Engineer: The binder covers a surface of helices and loops on a CoA-binding protein from a Betaproteobacteria bacterium, where charged side chains mingle with nonpolar ones.

The target sequence is MRTPTQMPTQLRLVPGQRIAVVGLSAKPDRPSYDVSRAMQRFGFEIVPVNPNFAGDDILGVRCVASVMDIVGAVDIVDCFRKSMDMPSVAREVVRMSPLPQVLWMQLGVASAEAREIAQATGIAVVEDQCIKIAYMNQQ

The starting design, an 89-residue minibinder, is GGGEEDEENEKFRKHRRKFRRLERLMRRLAANRDNPRRFRRLLRRIRRLLRRIRREGGAHVQMVFFVIALRRNGLDPDDYYEDIYDPFE

This is the structural model for those sequences.
């Protein structure tokens, strides 16, 4: 279970923020799609990131292969990936320009190594939390 | 109420019997780590229940229930990542 007291105050989820969703599935019956669709309906901008679906539209937005392929600033990088893959993802995230405010690891996803990589550059980290639930609890 | 929060809480409450069944199967799974035949049989039953939870309660309920049940039984979500986020039909 996540530790709610570790979410920084400056990290409020605010409609209009741009979220890069790493590992977003194109299949509507998958949790990553369900969560991201909910965030889109709440007013967040979703950028799908998944090499398996690059070039396809997910939630009405062209999916890119890597966070490095995104045009424009991203506020949050939201990750549906195995915990063991998260250090590799974090190494890409810290090369983004500008840096996102947050690296968000979804429910069941947590990596001390990824957290350390991201935090060394000033990126805030959330581990093991569903972003949809977090936003709903914020209300 | 808070609208969407109240709706989500009601979804979880509506399916709590399925969660209790999942928890019982997960406890048995964890107790049979060293019996490959029983372990596989229990895992097949768990996967069938997860498909039912997804079908009746949606993907979000299925994800939340399964992660909670894994954690309560000392099982690593990474070992079950596909069953959480990319379940086979």

How do they meet?

Analyst: Mainly through the binder's third and fourth helices and its tail. All structures and binding effects here are computed, and none is measured. Each step makes substitutions in the best binder so far, which we call the reference.

Engineer: What does glutamate 89 to leucine do?

Analyst: It is computed to be unfavorable. Glu89, at the end of the tail, forms a salt bridge with the target's Arg30, whereas leucine finds no lasting contact. Losing that charge pair probably explains the result. The starting design remains the reference.

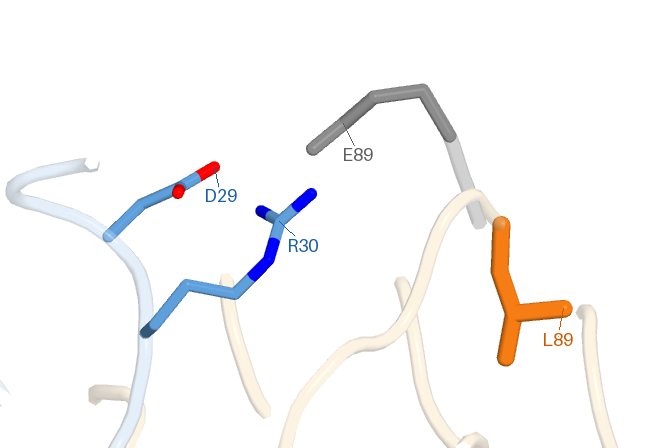
Glutamate 89 to leucine near the target's Asp29 and Arg30, with the old side chain gray, the new one orange and target residues blue. Here and below, any dashes link polar atoms that lie close in one sampled model; a bond that most other predictions lack is treated as absent in the text.

Engineer: What about glutamate 8 to proline, arginine 71 to asparagine and isoleucine 84 to tryptophan?

Analyst: Together they are computed to be strongly unfavorable, with no reliable placement of the binder. Glu8 and Arg71 give up salt bridges to the target's Lys132 and Asp128, while Ile84 only grazes its Pro31. Proline may also disturb the first helix, but the causes cannot be separated.

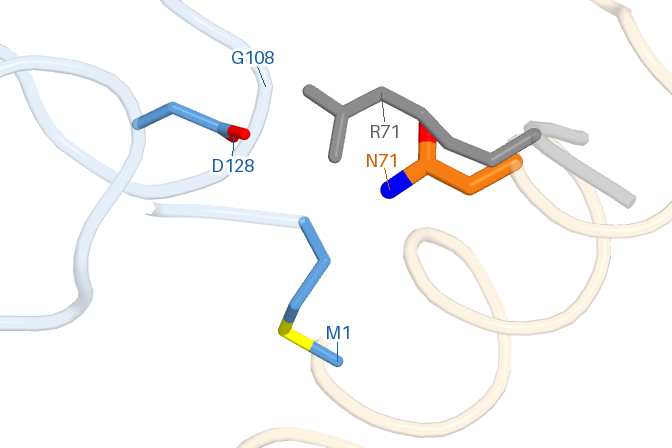
Arginine 71 to asparagine, overlaid on the earlier pose, near the target's Gly108 and Asp128.

Engineer: And aspartate 78 to tyrosine?

Analyst: That is computed to be very unfavorable, leaving the binding arrangement uncertain. Asp78, in the fourth helix, hydrogen-bonds to the target's Ser83 and to the backbone of Ser83 and Met84. A short carboxylate suits such a site, and a bulky ring probably cannot reproduce its geometry.

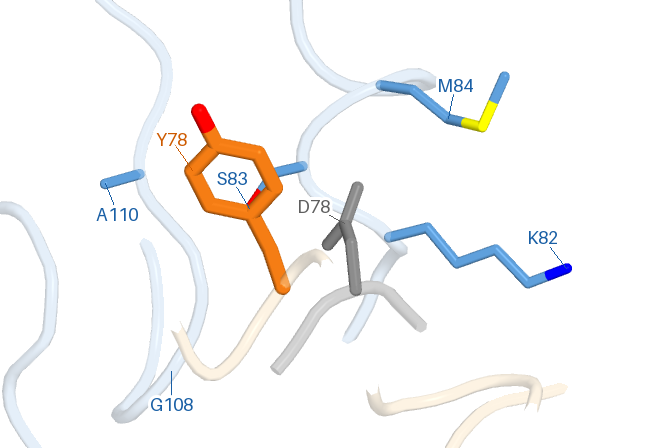
Aspartate 78 to tyrosine beside the target's Lys82, Ser83 and Met84.

Engineer: How does histidine 60 to phenylalanine fare?

Analyst: This substitution is computed to be favorable and enters the reference. His60, in the third helix, rests against the target's Lys132 and Ile133. Phenylalanine keeps those contacts and reaches its Val35 too. A nonpolar ring seems better matched to valine, isoleucine and the hydrocarbon stem of lysine.

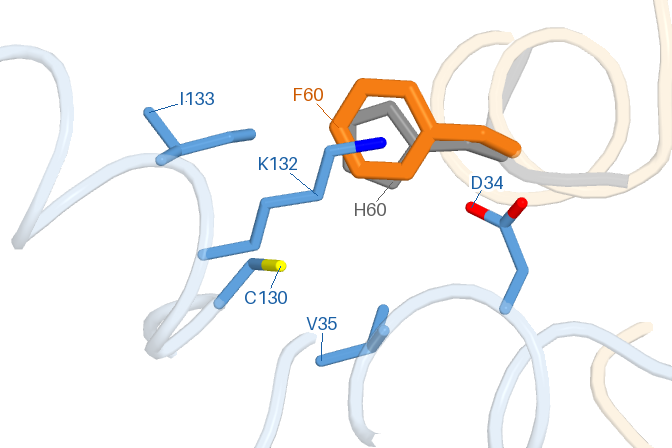
Histidine 60 to phenylalanine among the target's Val35, Lys132 and Ile133.

Engineer: Suppose we combine glycine 57 to alanine, alanine 59 to proline and glutamate 89 to aspartate.

Analyst: The combination is computed to be favorable, and all three carry forward. Ala59 touches the target's Arg30 and Pro31, and proline extends that packing to Asp29 and Asp34. Glu89 has no stable partner in the outgoing reference, but Asp89 pairs with the target's Arg30, despite lying near its negative Asp29. Position 57 makes no persistent contact either way, though alanine may steady the second helix. No single substitution can claim the gain.

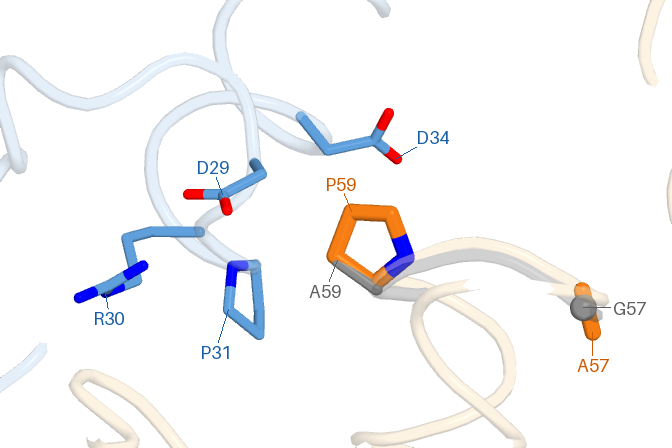
Alanine 59 to proline and glycine 57 to alanine, with the target's Asp29, Arg30, Pro31 and Asp34.

Engineer: What follows from aspartate 78 to threonine, tyrosine 81 to glutamate and tyrosine 85 to valine?

Analyst: They are computed to be highly unfavorable, and no dependable complex emerges. Besides altering Asp78, they remove two fourth-helix rings. Tyr81 lies against the target's Arg81 and Lys82 and hydrogen-bonds to the backbone of Phe80 and Arg81. Tyr85 rests on the target's Pro31 and Phe80 and bonds to its Leu107 backbone. Any of these losses could matter.

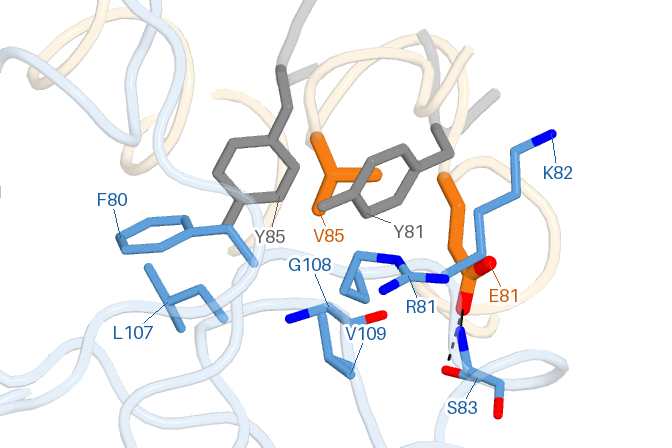
Tyrosine 81 to glutamate and tyrosine 85 to valine near the target's Phe80, Arg81, Lys82 and Leu107.

Engineer: Then tyrosine 81 to lysine, alone?

Analyst: Even alone, it is computed to be sharply unfavorable, without a trustworthy pose. Lysine lacks the flat surface that tyrosine lays on the target's Arg81 and Lys82, and its positive charge may be repelled by both.

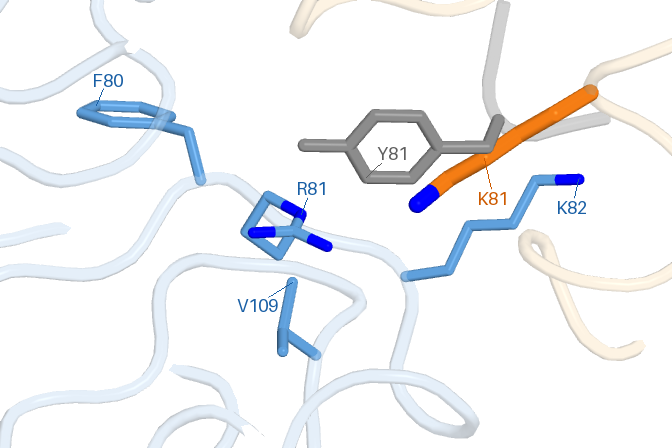
Tyrosine 81 to lysine, overlaid on the earlier pose, beside the target's Phe80, Arg81 and Lys82.

Engineer: And tyrosine 85 to glutamine?

Analyst: The effect is computed to be strongly unfavorable. Glutamine still touches the target's Pro31 but loses the Phe80 packing and the Leu107 backbone bond. The binder's Pro87 also leaves the target's Arg30. Tyrosine's ring and hydroxyl appear to tie these target segments together in a way glutamine cannot.

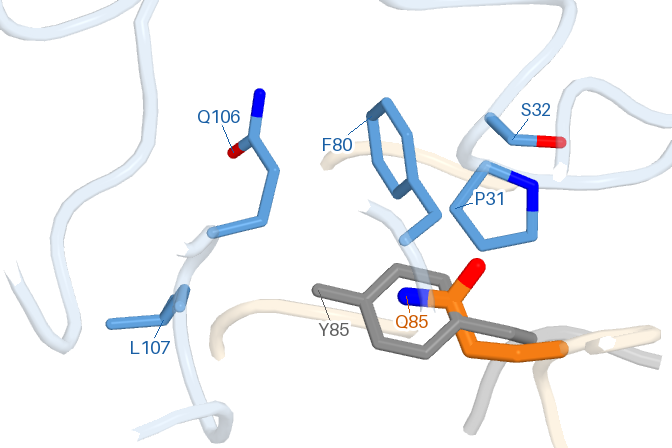
Tyrosine 85 to glutamine among the target's Pro31, Phe80 and Leu107.

Engineer: What happens with glutamate 82 to isoleucine?

Analyst: It is computed to be unfavorable by a wide margin. The fourth helix loses its salt bridge to the target's Lys82, which isoleucine merely brushes, and the binder's Pro87 again lets go of the target's Arg30. The charge pair may help hold the helix and tail in position.

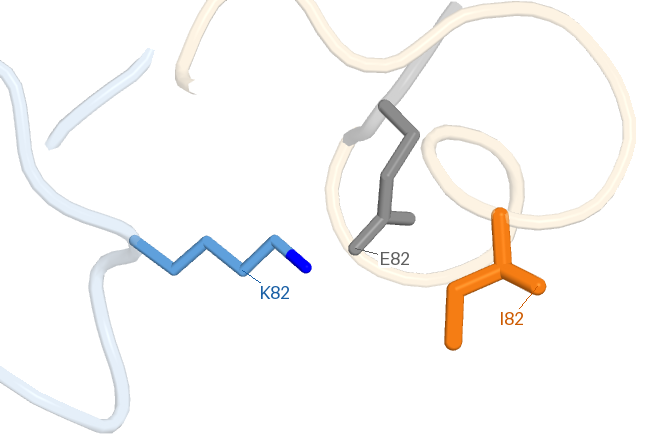
Glutamate 82 to isoleucine beside the target's Lys82, with the old binder overlaid on the new pose.

Engineer: How about lysine 11 to tyrosine, phenylalanine 60 to tyrosine and valine 67 to isoleucine?

Analyst: This set is computed to be unfavorable. Tyr60 keeps the target's Lys132 and Ile133 but loses Val35. Ile67 meets the target's Leu107 just as valine does, and position 11 has no regular contact before or after. The binder's Glu8 also loses its salt bridge. A hydroxyl at 60 may suit its nonpolar surroundings poorly, but this step does not isolate it.

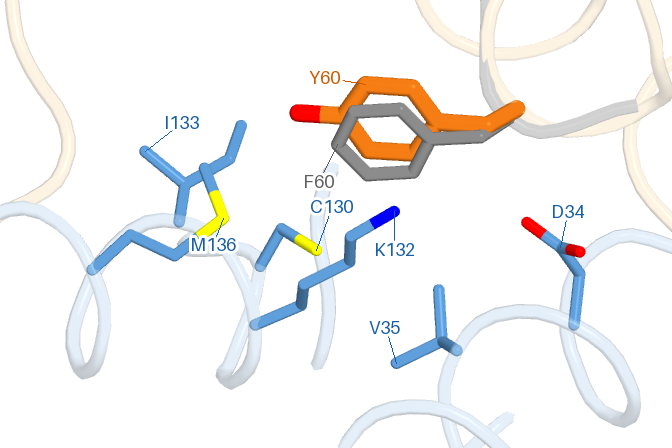
Phenylalanine 60 to tyrosine near the target's Val35, Lys132 and Ile133.

Engineer: What does tyrosine 81 to phenylalanine do?

Analyst: It is computed to be about neutral, so the reference keeps tyrosine. The backbone hydrogen bonds disappear, yet the ring packs against the target's Phe80, Arg81 and Lys82. Set beside the lysine result, this suggests that the ring matters more here than the hydroxyl.

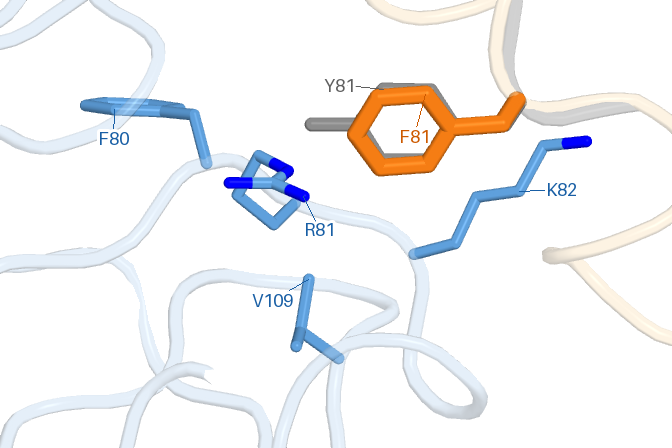
Tyrosine 81 to phenylalanine with the target's Phe80, Arg81, Lys82 and Val109.

Engineer: Consider glutamate 8 to aspartate, valine 61 to leucine and proline 87 to phenylalanine.

Analyst: These are computed to be very unfavorable. The shorter Asp8 loses the salt bridge to the target's Lys132 and only skims Met136. Phe87 touches the target's Pro31, giving up proline's packing and backbone hydrogen bond with Arg30. Position 61 stays out of steady contact. The binder's Asp78 also loses some of its hold, so the interface may shift as a whole.

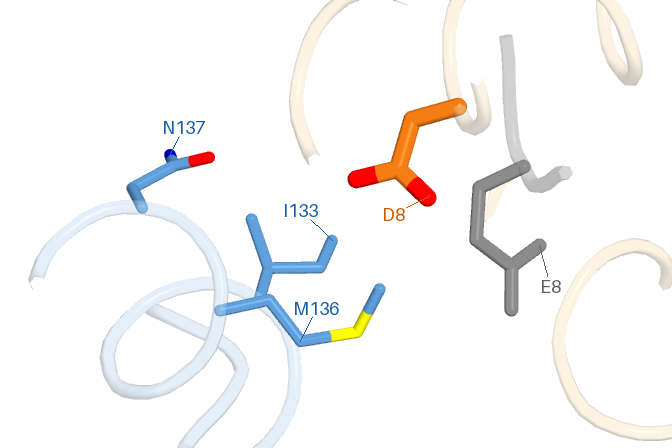
Glutamate 8 to aspartate near the target's Ile133 and Met136, with the old binder overlaid on the new pose.

Engineer: And proline 59 to phenylalanine, valine 67 to isoleucine and aspartate 86 to leucine?

Analyst: The trio is computed to be highly unfavorable, with no convincing docked structure. A large ring replaces the compact proline against the target's Asp29, Arg30, Pro31 and Asp34, and the tail loses Asp86's salt bridge to Arg30. Either could outweigh the modest enlargement beside the target's Leu107.

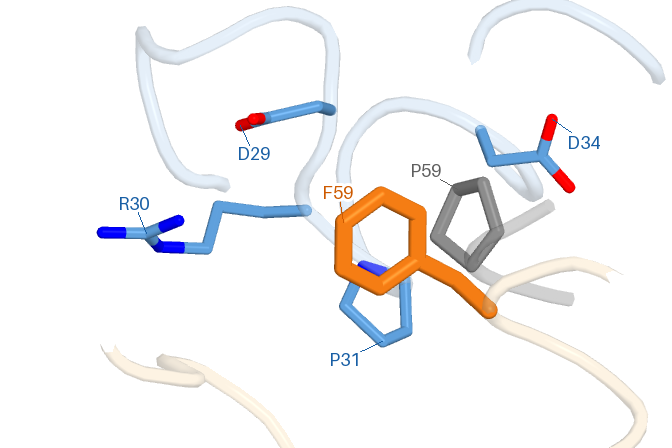
Proline 59 to phenylalanine by the target's Asp29, Arg30, Pro31 and Asp34.

Engineer: What of glutamate 5 to leucine, arginine 54 to tyrosine and proline 59 to lysine?

Analyst: A strongly unfavorable effect is computed. Leu5 packs on the target's Met136, which glutamate scarcely reaches. Tyr54 trades arginine's like-charge approach to the target's Arg30 for a bond to the Asp29 backbone, and Lys59 keeps proline's partners. These contacts do not explain the decline, although the binder's Pro87 does detach from the target's Arg30.

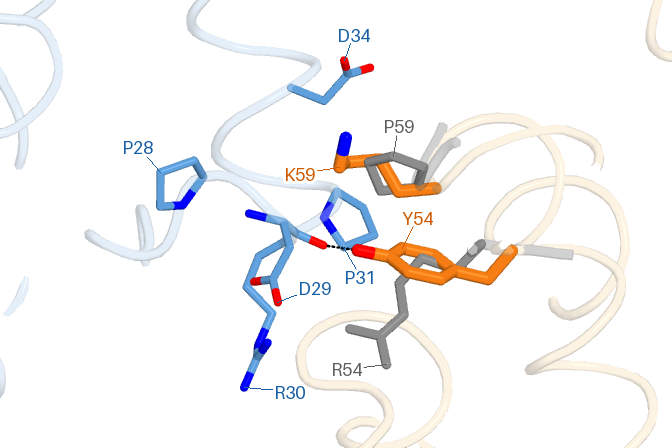
Proline 59 to lysine and arginine 54 to tyrosine near the target's Asp29, Arg30, Pro31 and Asp34.

Engineer: How do proline 59 to glutamate, valine 67 to alanine and tyrosine 85 to histidine fare?

Analyst: They are computed to be severely unfavorable, and the binder has no well-defined position. Glutamate would bring negative charge near the target's Asp29 and Asp34, alanine offers less surface to its Leu107, and histidine is probably too short for tyrosine's backbone bond. Their separate shares are unknown.

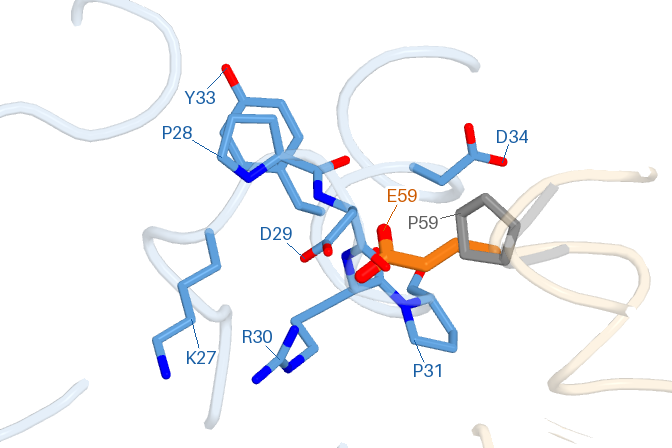
Proline 59 to glutamate, overlaid on the earlier pose, near the target's Asp29, Arg30 and Asp34.

Engineer: And arginine 71 to lysine, tyrosine 81 to asparagine and tyrosine 85 to phenylalanine?

Analyst: This combination is computed to be strongly unfavorable. Lys71 preserves the salt bridge with the target's Asp128, but Asn81 retains only the Lys82 contact. Phe85 lies on the target's Phe80 and Val109, losing Pro31 and the Leu107 backbone bond. Losing the ring at 81 could account for much of this, so the value of Tyr85's hydroxyl remains unsettled.

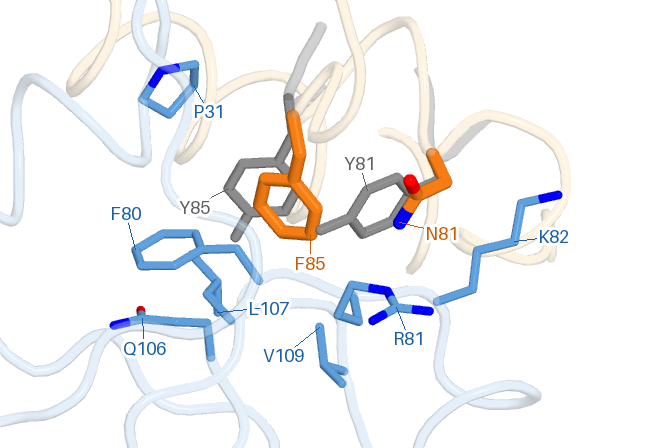
Tyrosine 85 to phenylalanine and tyrosine 81 to asparagine near the target's Phe80, Lys82, Leu107 and Val109.

Engineer: What about methionine 26 to leucine, phenylalanine 39 to valine and glutamine 62 to methionine?

Analyst: Jointly they are computed to be favorable and join the reference. Gln62, in the third helix, hardly reaches the target's Pro31, while methionine packs against it, a good nonpolar match. Positions 26 and 39 have no sustained target contact before or after, but may affect the fold. The binder's Tyr81 gains packing on the target's Phe80 and Val109, while Phe60 loses Val35. The credit belongs to the set.

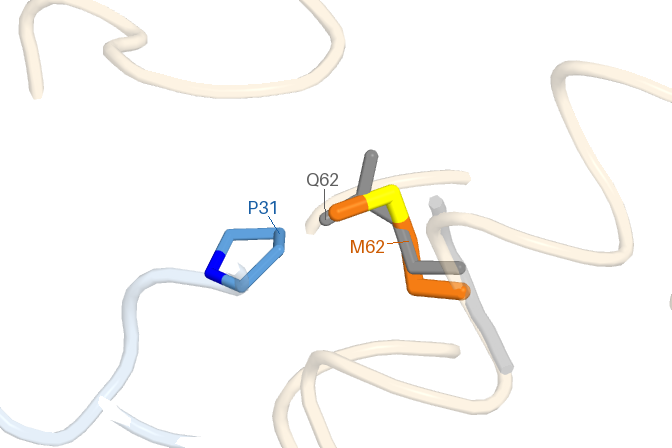
Glutamine 62 to methionine beside the target's Pro31.

Engineer: And glutamate 5 to arginine, arginine 71 to proline and isoleucine 84 to leucine?

Analyst: These are computed to be very unfavorable, yielding no credible pose. Glu5 and Ile84 only graze the target's Met136 and Pro31, respectively. Proline at 71 is the likeliest cause, since it removes the salt bridge to the target's Asp128 and may distort the third helix, but it is not tested alone.

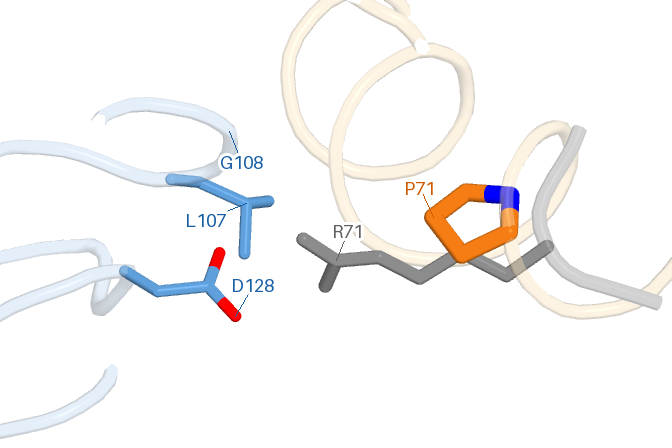
Arginine 71 to proline, overlaid on the earlier pose, near the target's Leu107 and Asp128.

Engineer: Which design comes out best overall?

Analyst: The one carrying Leu26, Val39, Ala57, Pro59, Phe60, Met62 and Asp89. It is computed to be far more favorable than the start, with a confidently predicted interface.

Its sequence is GGGEEDEENEKFRKHRRKFRRLERLLRRLAANRDNPRRVRRLLRRIRRLLRRIRREAGPFVMMVFFVIALRRNGLDPDDYYEDIYDPFD

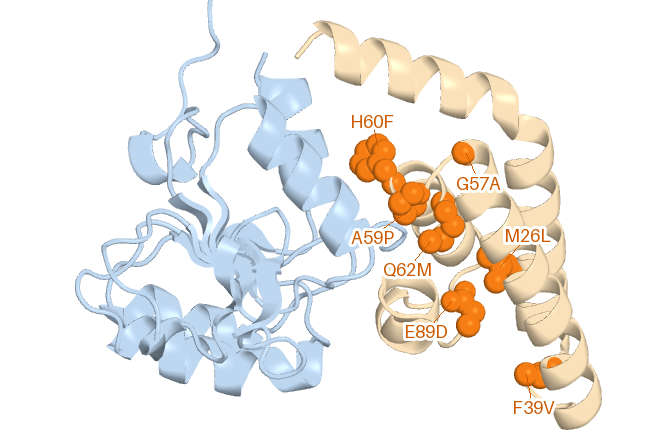
The final complex, with the target pale blue, the binder pale orange and side chains that differ from the start as orange spheres.

Engineer: What does this target want from a binder?

Analyst: The predictions favor a nonpolar center with matched charges around it. On the binder's fourth helix, they favor a short hydrogen-bond acceptor at 78 for the target's Ser83, an aromatic ring at 81 against its Phe80, Arg81 and Lys82, and tyrosine at 85 spanning its Pro31, Phe80 and Leu107. On the third helix, phenylalanine at 60 suits the target's Lys132 and Ile133, while Pro59, Met62 and Met63 cover its Pro31 and Val67 meets its Leu107.

Around these, the best model pairs the binder's Glu82 with the target's Lys82, Asp86 and Asp89 with Arg30, Glu4 with Arg41 and Lys132, Glu8 with Lys132, Arg54 with Asp29, and Arg71 with Asp128. The binder's Pro87 also holds the target's Arg30.

The predictions argue most directly against a bulky ring at 78, replacing the rings at 81 or 85 with flexible polar chains, and swapping the acids at 82 or 89 for hydrocarbon. Proline at 8 or 71 and replacements for Pro59 also look risky, though that evidence comes only from combined substitutions.